A phenylalanine on a loop, flanked in the binding site by hydrophobic helical residues, was the landmark of our target, a glutaredoxin family protein from Exiguobacterium.

The target sequence: MKITVYTSENCTFCKLQKEFMLEKGLNYTNVNIYESKEKFDAFKSEDGIGTPLTIVEKDNGEKVKIHGFNLLEIEKQLQLSDNN

The starting nanobody, numbered sequentially along its chain: EVQLVESGGGLVQPGGSLRLSCAASGRTSGYHFYGWFRQAPGQEREFVALIIWSVGIADYSDSAKGRFTISRDNAKNTVYLQMNSLKPEDTGVYFCAAMSGSIDREDYWGQGTQVTVSS

The two are predicted to dock like this:
């Protein structure tokens, strides 16, 4: 499973999502969309509208796009829910 | 809908402290982010602080870092902003916000509470 998070500067939800994912021990690639034209183009090619945008590529080839820091969808797709 | 009621604003001297409160009620399911924004006359509303309710992870604007602390109380459904070392540039109307973090849900805002820092 490969996780990419498209982010921008001055984006509080981006910062909150990164801290949340770090606390959960998740590995992900951070792509700041304003660092280069290539990174902005990659964001737009994933149908980027705003940040954060989370792309989850599962081992079976399935690809999920999560717009915004949708906490419930992040937990669901990354199986972060406590078993309790 | 979420209803938000702010309190705790007032007039304070530079270097002083205030504690803002925001009581949340109504349909809060799906609203995981609570926080504070402020607006000075003639300025756009600006981010101050936001907290993830369930885990307490918070983010602050550069101007708030080191001086302000956001916290929450589950039992009272209330979010707080402790403001220390206040400066005249902190003057403005402080709005409580409840946000889902999703693009398909609207944000909710309180009426605002005035904070004035003046000698």
């Amino acid at each position: 499973m490969k996780i990419t998070v498209y982010t921008s500067e001055n984006c509080t939800f981006c910062k909150l999502q990164k801290e949340f994912m770090l606390e959960k021990g998740l590995n992900y690639t951070n792509v700041n969309i304003y660092e280069s034209k290539e990174k902005f183009d990659a964001f737009k090619s994933e149908d980027g509208i705003g940040t954060p945008l989370t792309i989850v590529e599962k081992d079976n080839g399935e690809k999920v796009k999560i717009h915004g820091f949708n906490l419930l969808e992040i937990e669901k797709q990354l199986q972060l829910s406590d078993n309790n | 809908e979420v209803q938000l009621v702010e309190s705790g604003g007032g007039l304070v001297q530079p270097g002083g402290s205030l504690r803002l409160s925001c009581a949340a009620s109504g349909r809060t399911s799906g609203y995981h982010f609570y926080g504070w924004f402020r607006q000075a006359p003639g300025q756009e509303r600006e981010f101050v602080a936001l907290i993830i309710w369930s885990v307490g992870i918070a983010d602050y604007s550069d101007s708030a870092k080191g001086r302000f602390t956001i916290s929450r109380d589950n039992a009272k459904n209330t979010v707080y902003l402790q403001m220390n070392s206040l400066k005249p540039e902190d003057t403005g109307v402080y709005f409580c916000a409840a946000m889902s973090g999703s693009i398909d849900r609207e944000d909710y805002w309180g009426q605002g509470t005035q904070v004035t820092v003046s000698s």

All the structures and binding outcomes here were predicted by computer, not measured.

That landmark was target F69. Binder F33 in CDR1 rested against it and target F13 and L16, while binder L50 and I52 in CDR2 extended the hydrophobic contact. A script chose the mutations, always building on the best design so far.

## Positions 30 and 103

G30R in CDR1 with I103P in CDR3 outperformed the start in silico. Neither residue at position 30 held a steady contact. I103 had only grazed target H67, whereas proline packed against it, perhaps also stiffening the loop. Neither mutation was tested alone, and both were carried forward.

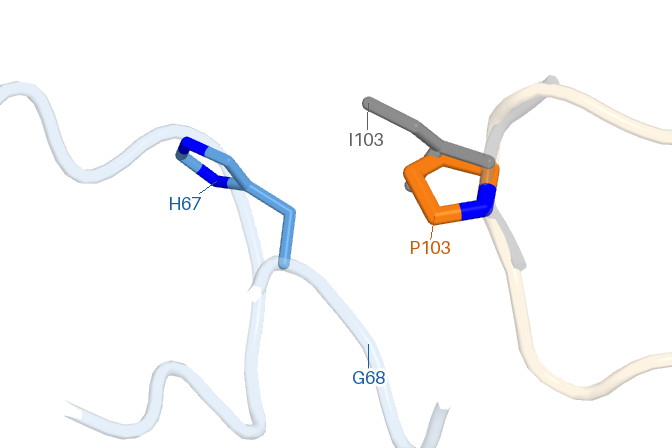
I103P near target H67 and G68, with the old side chain gray, the new one orange and target residues blue. Dashes in these pictures mark polar contacts in a single prediction; the text goes by what most predictions agree on, which may be fewer bonds.

## Positions 58 and 59

A58L and D59N, both in CDR2, were strongly disfavored by the calculation, which found no reliable binding arrangement. A58 had brushed target L16 and E19. D59 had hydrogen-bonded to target T12 and lain against K15 and L16, so removing its charge beside that lysine may have mattered.

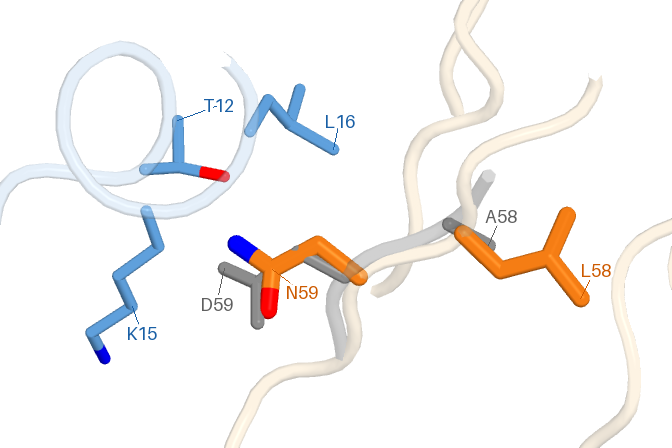
D59N and A58L on the earlier pose, near target T12, K15 and L16.

## Positions 57 and 101

I57V in CDR2 plus G101R in CDR3 underperformed badly in silico and could not be placed confidently. I57 had covered target E19, F20 and E23, and G101 had made a backbone-to-backbone hydrogen bond with F69. Valine offered less reach, and arginine may have hindered that close approach.

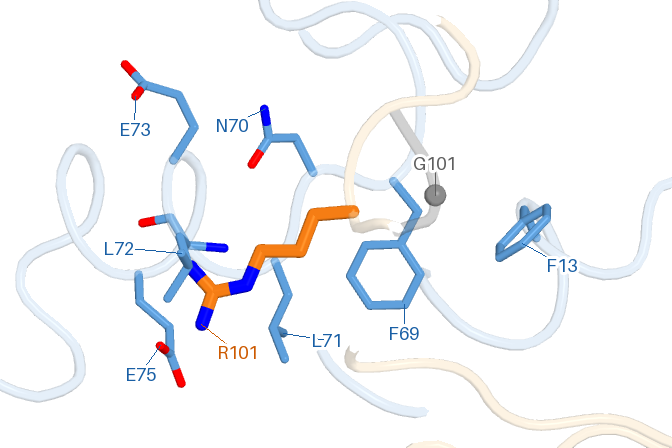
G101R on the earlier pose, near target F13, F69 and N70.

## Positions 33 and 57

F33A with I57R was heavily disfavored, leaving the complex uncertain. Arginine might have paired with target E19 or E23, but alanine removed the ring lying against F13, L16 and F69, plausibly hollowing out the interface.

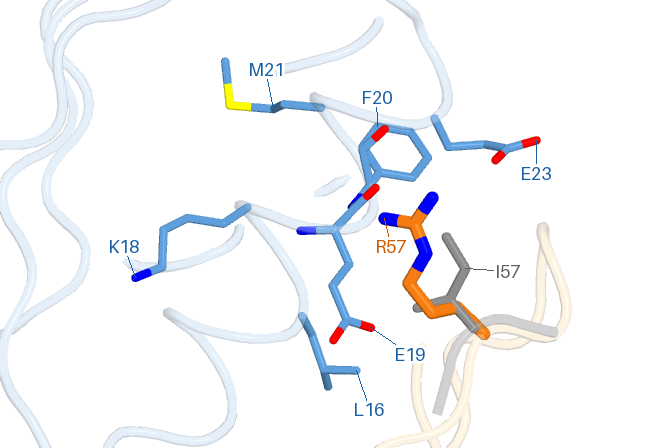
I57R on the earlier pose, near target E19, F20 and E23.

## Positions 50, 55 and 103

L50F, V55W and P103Y together fell far behind in silico, with no dependable placement. L50 had met target F13 and L16, V55 in CDR2 had met F20, and P103 had met H67. The larger aromatics may simply not have fitted.

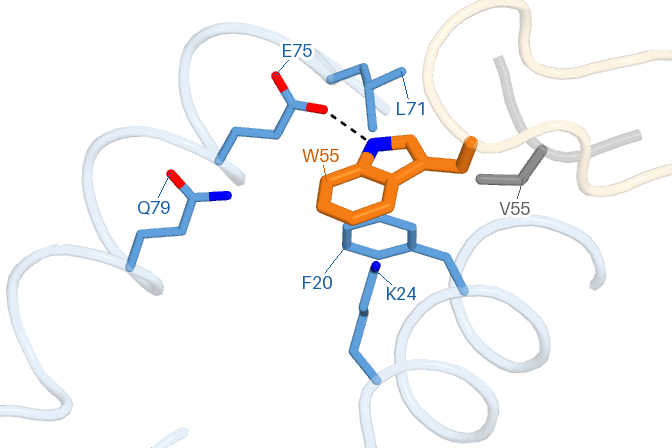
V55W near target F20, K24 and L71.

## Positions 57 and 101 again

For I57Y with G101S, the calculation was sharply unfavorable and settled on no convincing complex. Tyrosine added bulk where isoleucine had lain along the target helix. Even serine might have restricted the backbone that bonded to target F69.

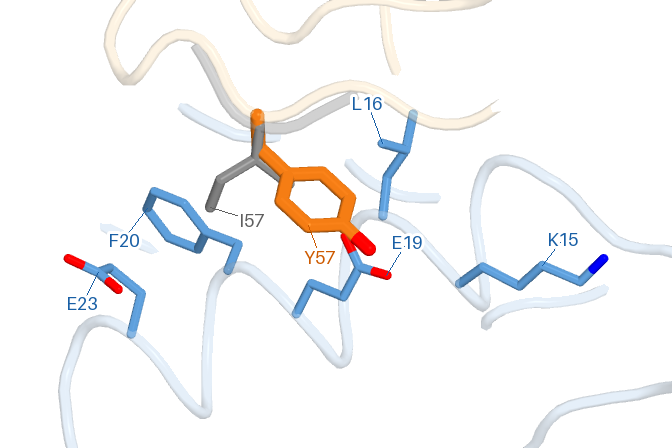
I57Y on the earlier pose, near target E19, F20 and E23.

## Positions 33 and 99

F33M, paired with M99I in CDR3, greatly underperformed in silico, and its position was unresolved. Both original residues had pressed on target F13. The replacements were still hydrophobic, which suggested that shape mattered too.

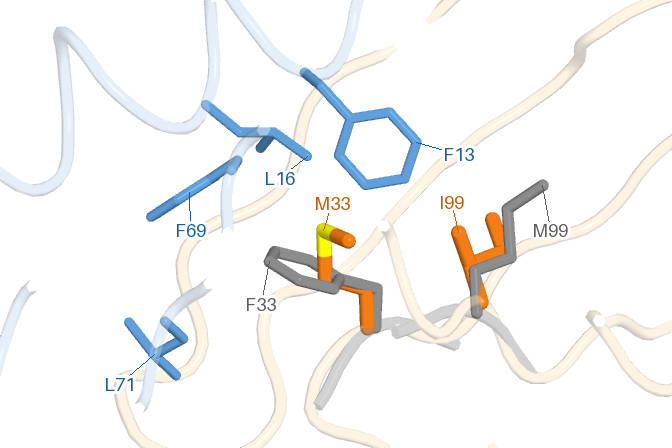
F33M and M99I on the earlier pose, near target F13, L16 and F69.

## Positions 54 and 102

S54T in CDR2 and S102T in CDR3 were favored by the calculation. Position 54 only skimmed target L71, before and after. S102 had lightly touched H67, F69 and N70, while threonine settled against N70, possibly through its extra methyl group. This variant became the best design so far.

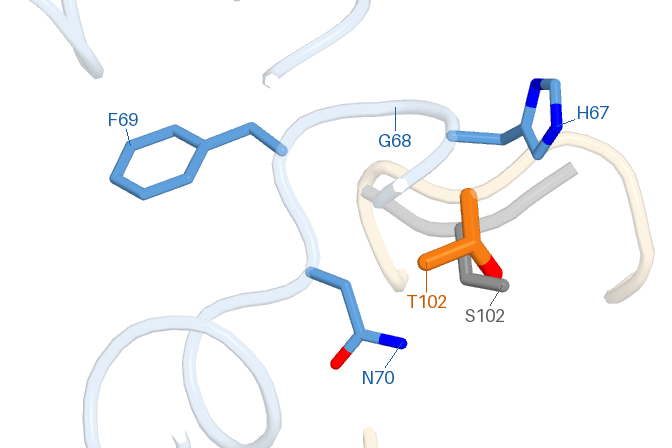
S102T near target H67, F69 and N70.

## Positions 99 and 103

M99F with P103N was strongly disfavored, yielding no trustworthy complex. A rigid ring replaced the flexible methionine against target F13, and a polar side chain replaced the proline against H67. Either could have spoiled the fit.

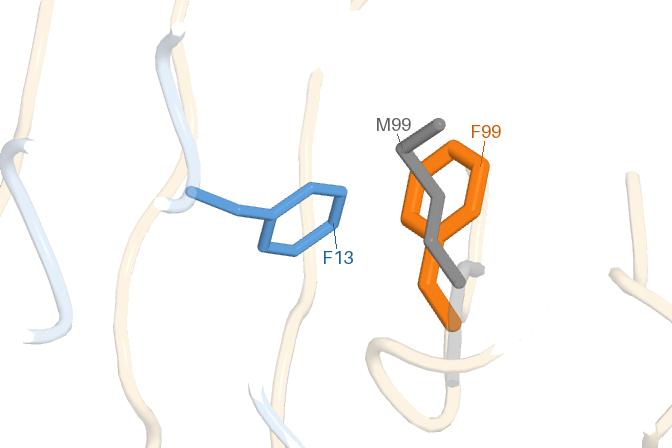
M99F near target F13.

## Positions 59 and 101

D59N with G101P underperformed severely in silico, without a credible placement. The charge beside target K15 was gone again. Proline also lacks a backbone NH and restricts the chain, so it could have disrupted the bond to F69.

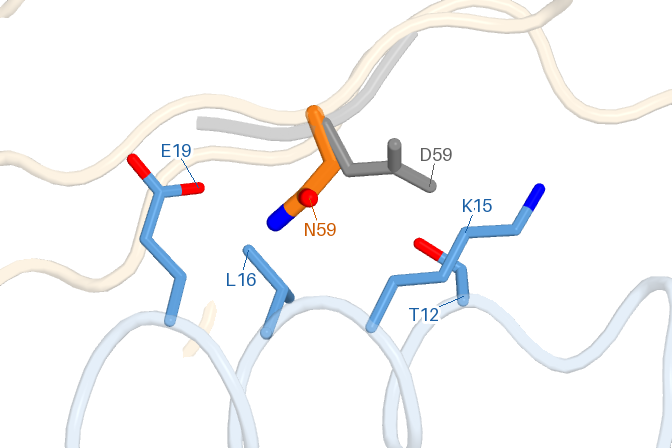
D59N on the earlier pose, near target T12 and K15.

## Positions 59 and 101 again

D59T and G101H were heavily disfavored by the calculation. T59 kept target L16 but lost K15 and the hydrogen bond to T12. H101 packed against F13 and G68 and hydrogen-bonded to the F69 backbone. Meanwhile, binder V55 left F20 and P103 left H67, so the new contacts apparently did not repay the losses.

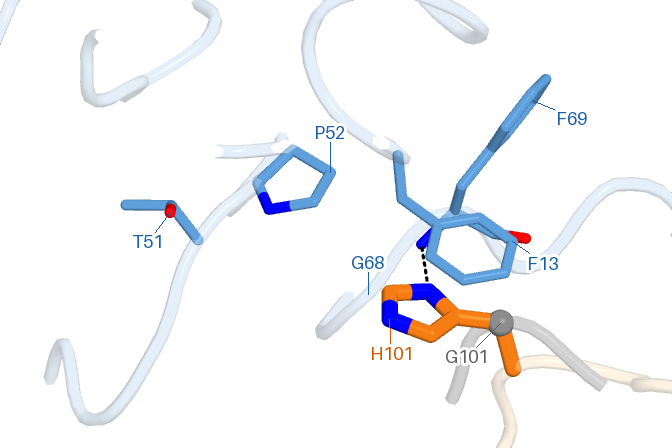
G101H near target F13, G68 and F69.

## Positions 57 and 59

I57V with D59S underperformed in silico, though by less than the earlier setbacks. Valine retained target E19 and E23 but missed F20. Serine retained K15 and L16 without bonding to T12, and binder P103 lost H67. Both shorter side chains seemed to lack reach.

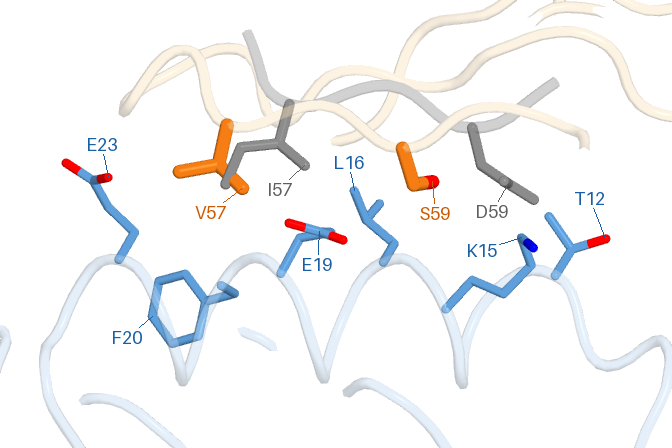
I57V and D59S near target T12, K15, E19 and F20.

## Positions 33 and 59

The calculation strongly disfavored F33V with D59E. Valine touched target F13 and F69 but no longer L16. Glutamate stayed against K15 and L16, yet lost the T12 hydrogen bond and brought its negative charge near E19. Preserving charge alone did not preserve the interaction.

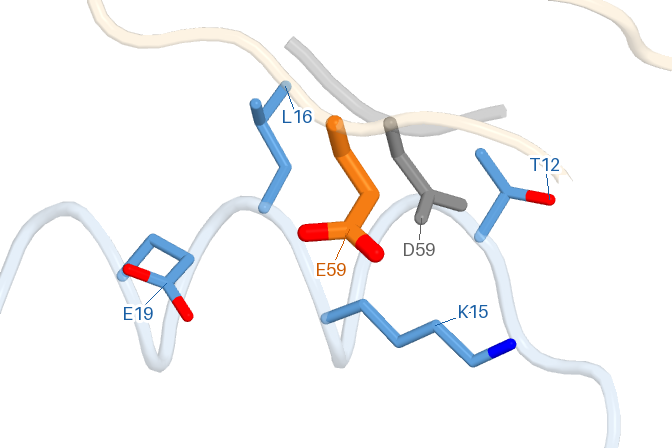
D59E near target T12, K15 and E19.

## Positions 33, 55 and 59

F33W, V55I and D59W trailed far behind in silico, with no reliable arrangement. All were enlargements, which may have crowded the hydrophobic patch around target L16 and F20 and the polar spot at T12.

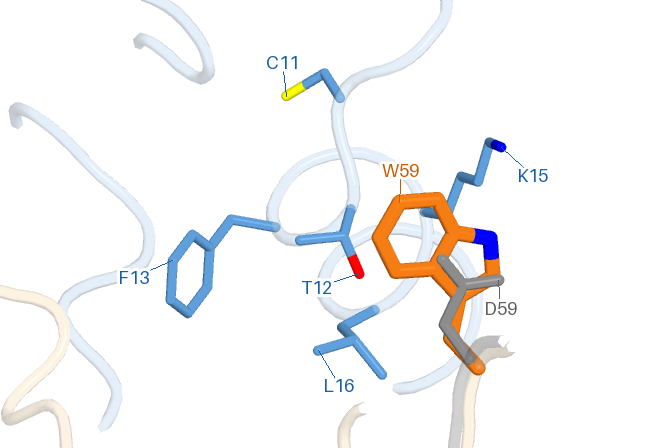
D59W on the earlier pose, near target T12, K15 and L16.

## Positions 55 and 102

V55T with T102S was strongly disfavored and could not be positioned confidently. Serine removed the methyl group from the residue meeting target N70, but earlier designs had tolerated it. That cast suspicion on the new hydroxyl at position 55, where valine had met hydrophobic F20.

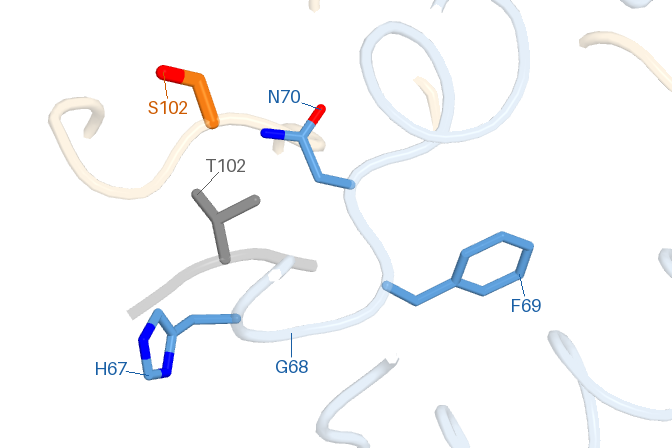
T102S on the earlier pose, near target F69 and N70.

## Positions 55 and 59

V55I and D59W, now with F33 intact, underperformed by a wide margin in silico. The nanobody shifted. W59 abandoned target T12 and K15 to lie against L16, E19, F20 and F69, while I55 left F20 and merely brushed L71, E75 and N84. Binder I52 traded L16 for L71, and H32 lost L71 and L72. Tryptophan may have displaced the original packing.

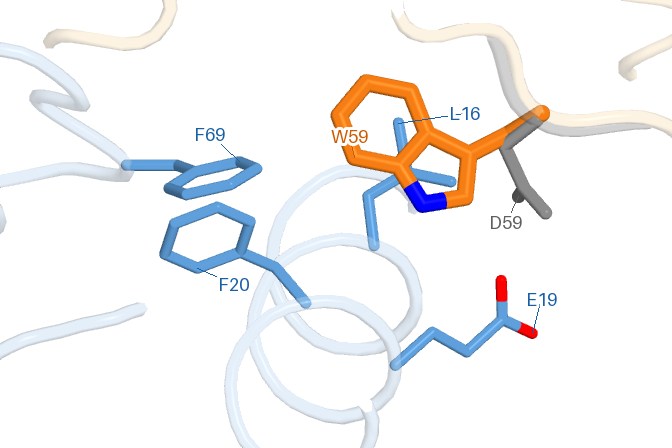
D59W near target L16, E19, F20 and F69, with the old binder laid onto the new pose.

## Positions 29, 32 and 54

S29N and H32P in CDR1, together with the reversion T54S, were favored by the calculation and retained. H32 had covered target L71 and L72. Now proline took L71, and N29 reached L72, where serine had made no steady contact. Position 54 still skimmed L71. Sharing out the leucines may have improved the fit, although binder framework K65 came near the like-charged target K15.

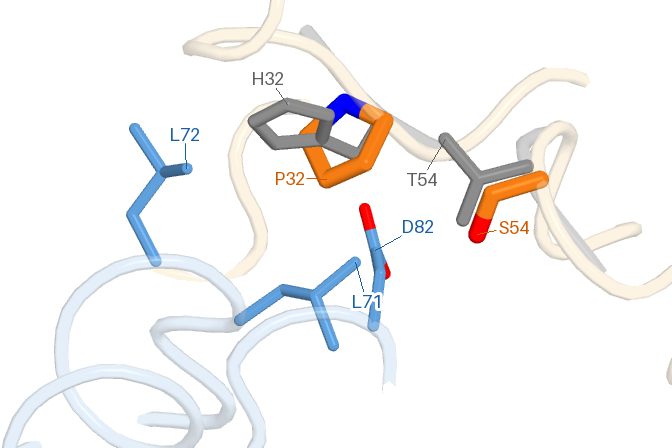
H32P and T54S near target L71 and L72.

## What the target wanted

That last variant was the best overall. It carried S29N, G30R, H32P, S102T and I103P, far outperformed the start in silico, and had a confidently predicted interface.

Its sequence: EVQLVESGGGLVQPGGSLRLSCAASGRTNRYPFYGWFRQAPGQEREFVALIIWSVGIADYSDSAKGRFTISRDNAKNTVYLQMNSLKPEDTGVYFCAAMSGTPDREDYWGQGTQVTVSS

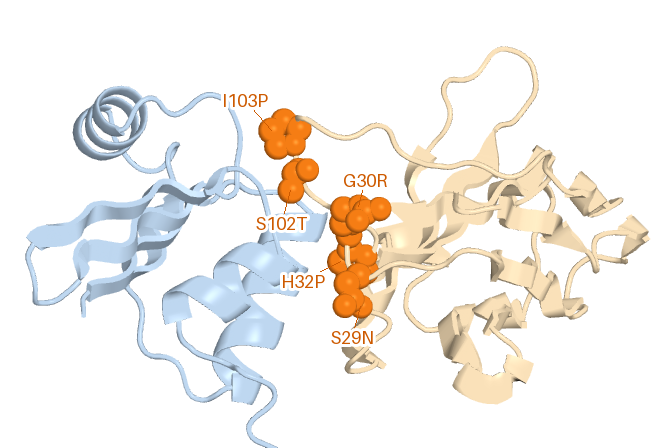
The final complex, with the target pale blue, the binder pale orange and side chains differing from the start as orange spheres.

Because mutations came in groups, the preferences of individual positions remained inferences. The predictions favored a closely fitted hydrophobic center: binder F33, L50, I52 and M99 over target F13, L16 and F69, with V55 and I57 reaching F20. Beside it, they favored a short acidic residue, D59, bonding to target T12 next to K15, where binder framework F47 also met T12. At position 101 they favored glycine, bonded to the F69 backbone.

The gains accompanied modest changes at the rim, with binder N29 and P32 against target L72 and L71, and T102 and P103 against N70 and H67. The predictions argued against resizing the central side chains, adding polarity against target F20, or replacing binder D59 or G101.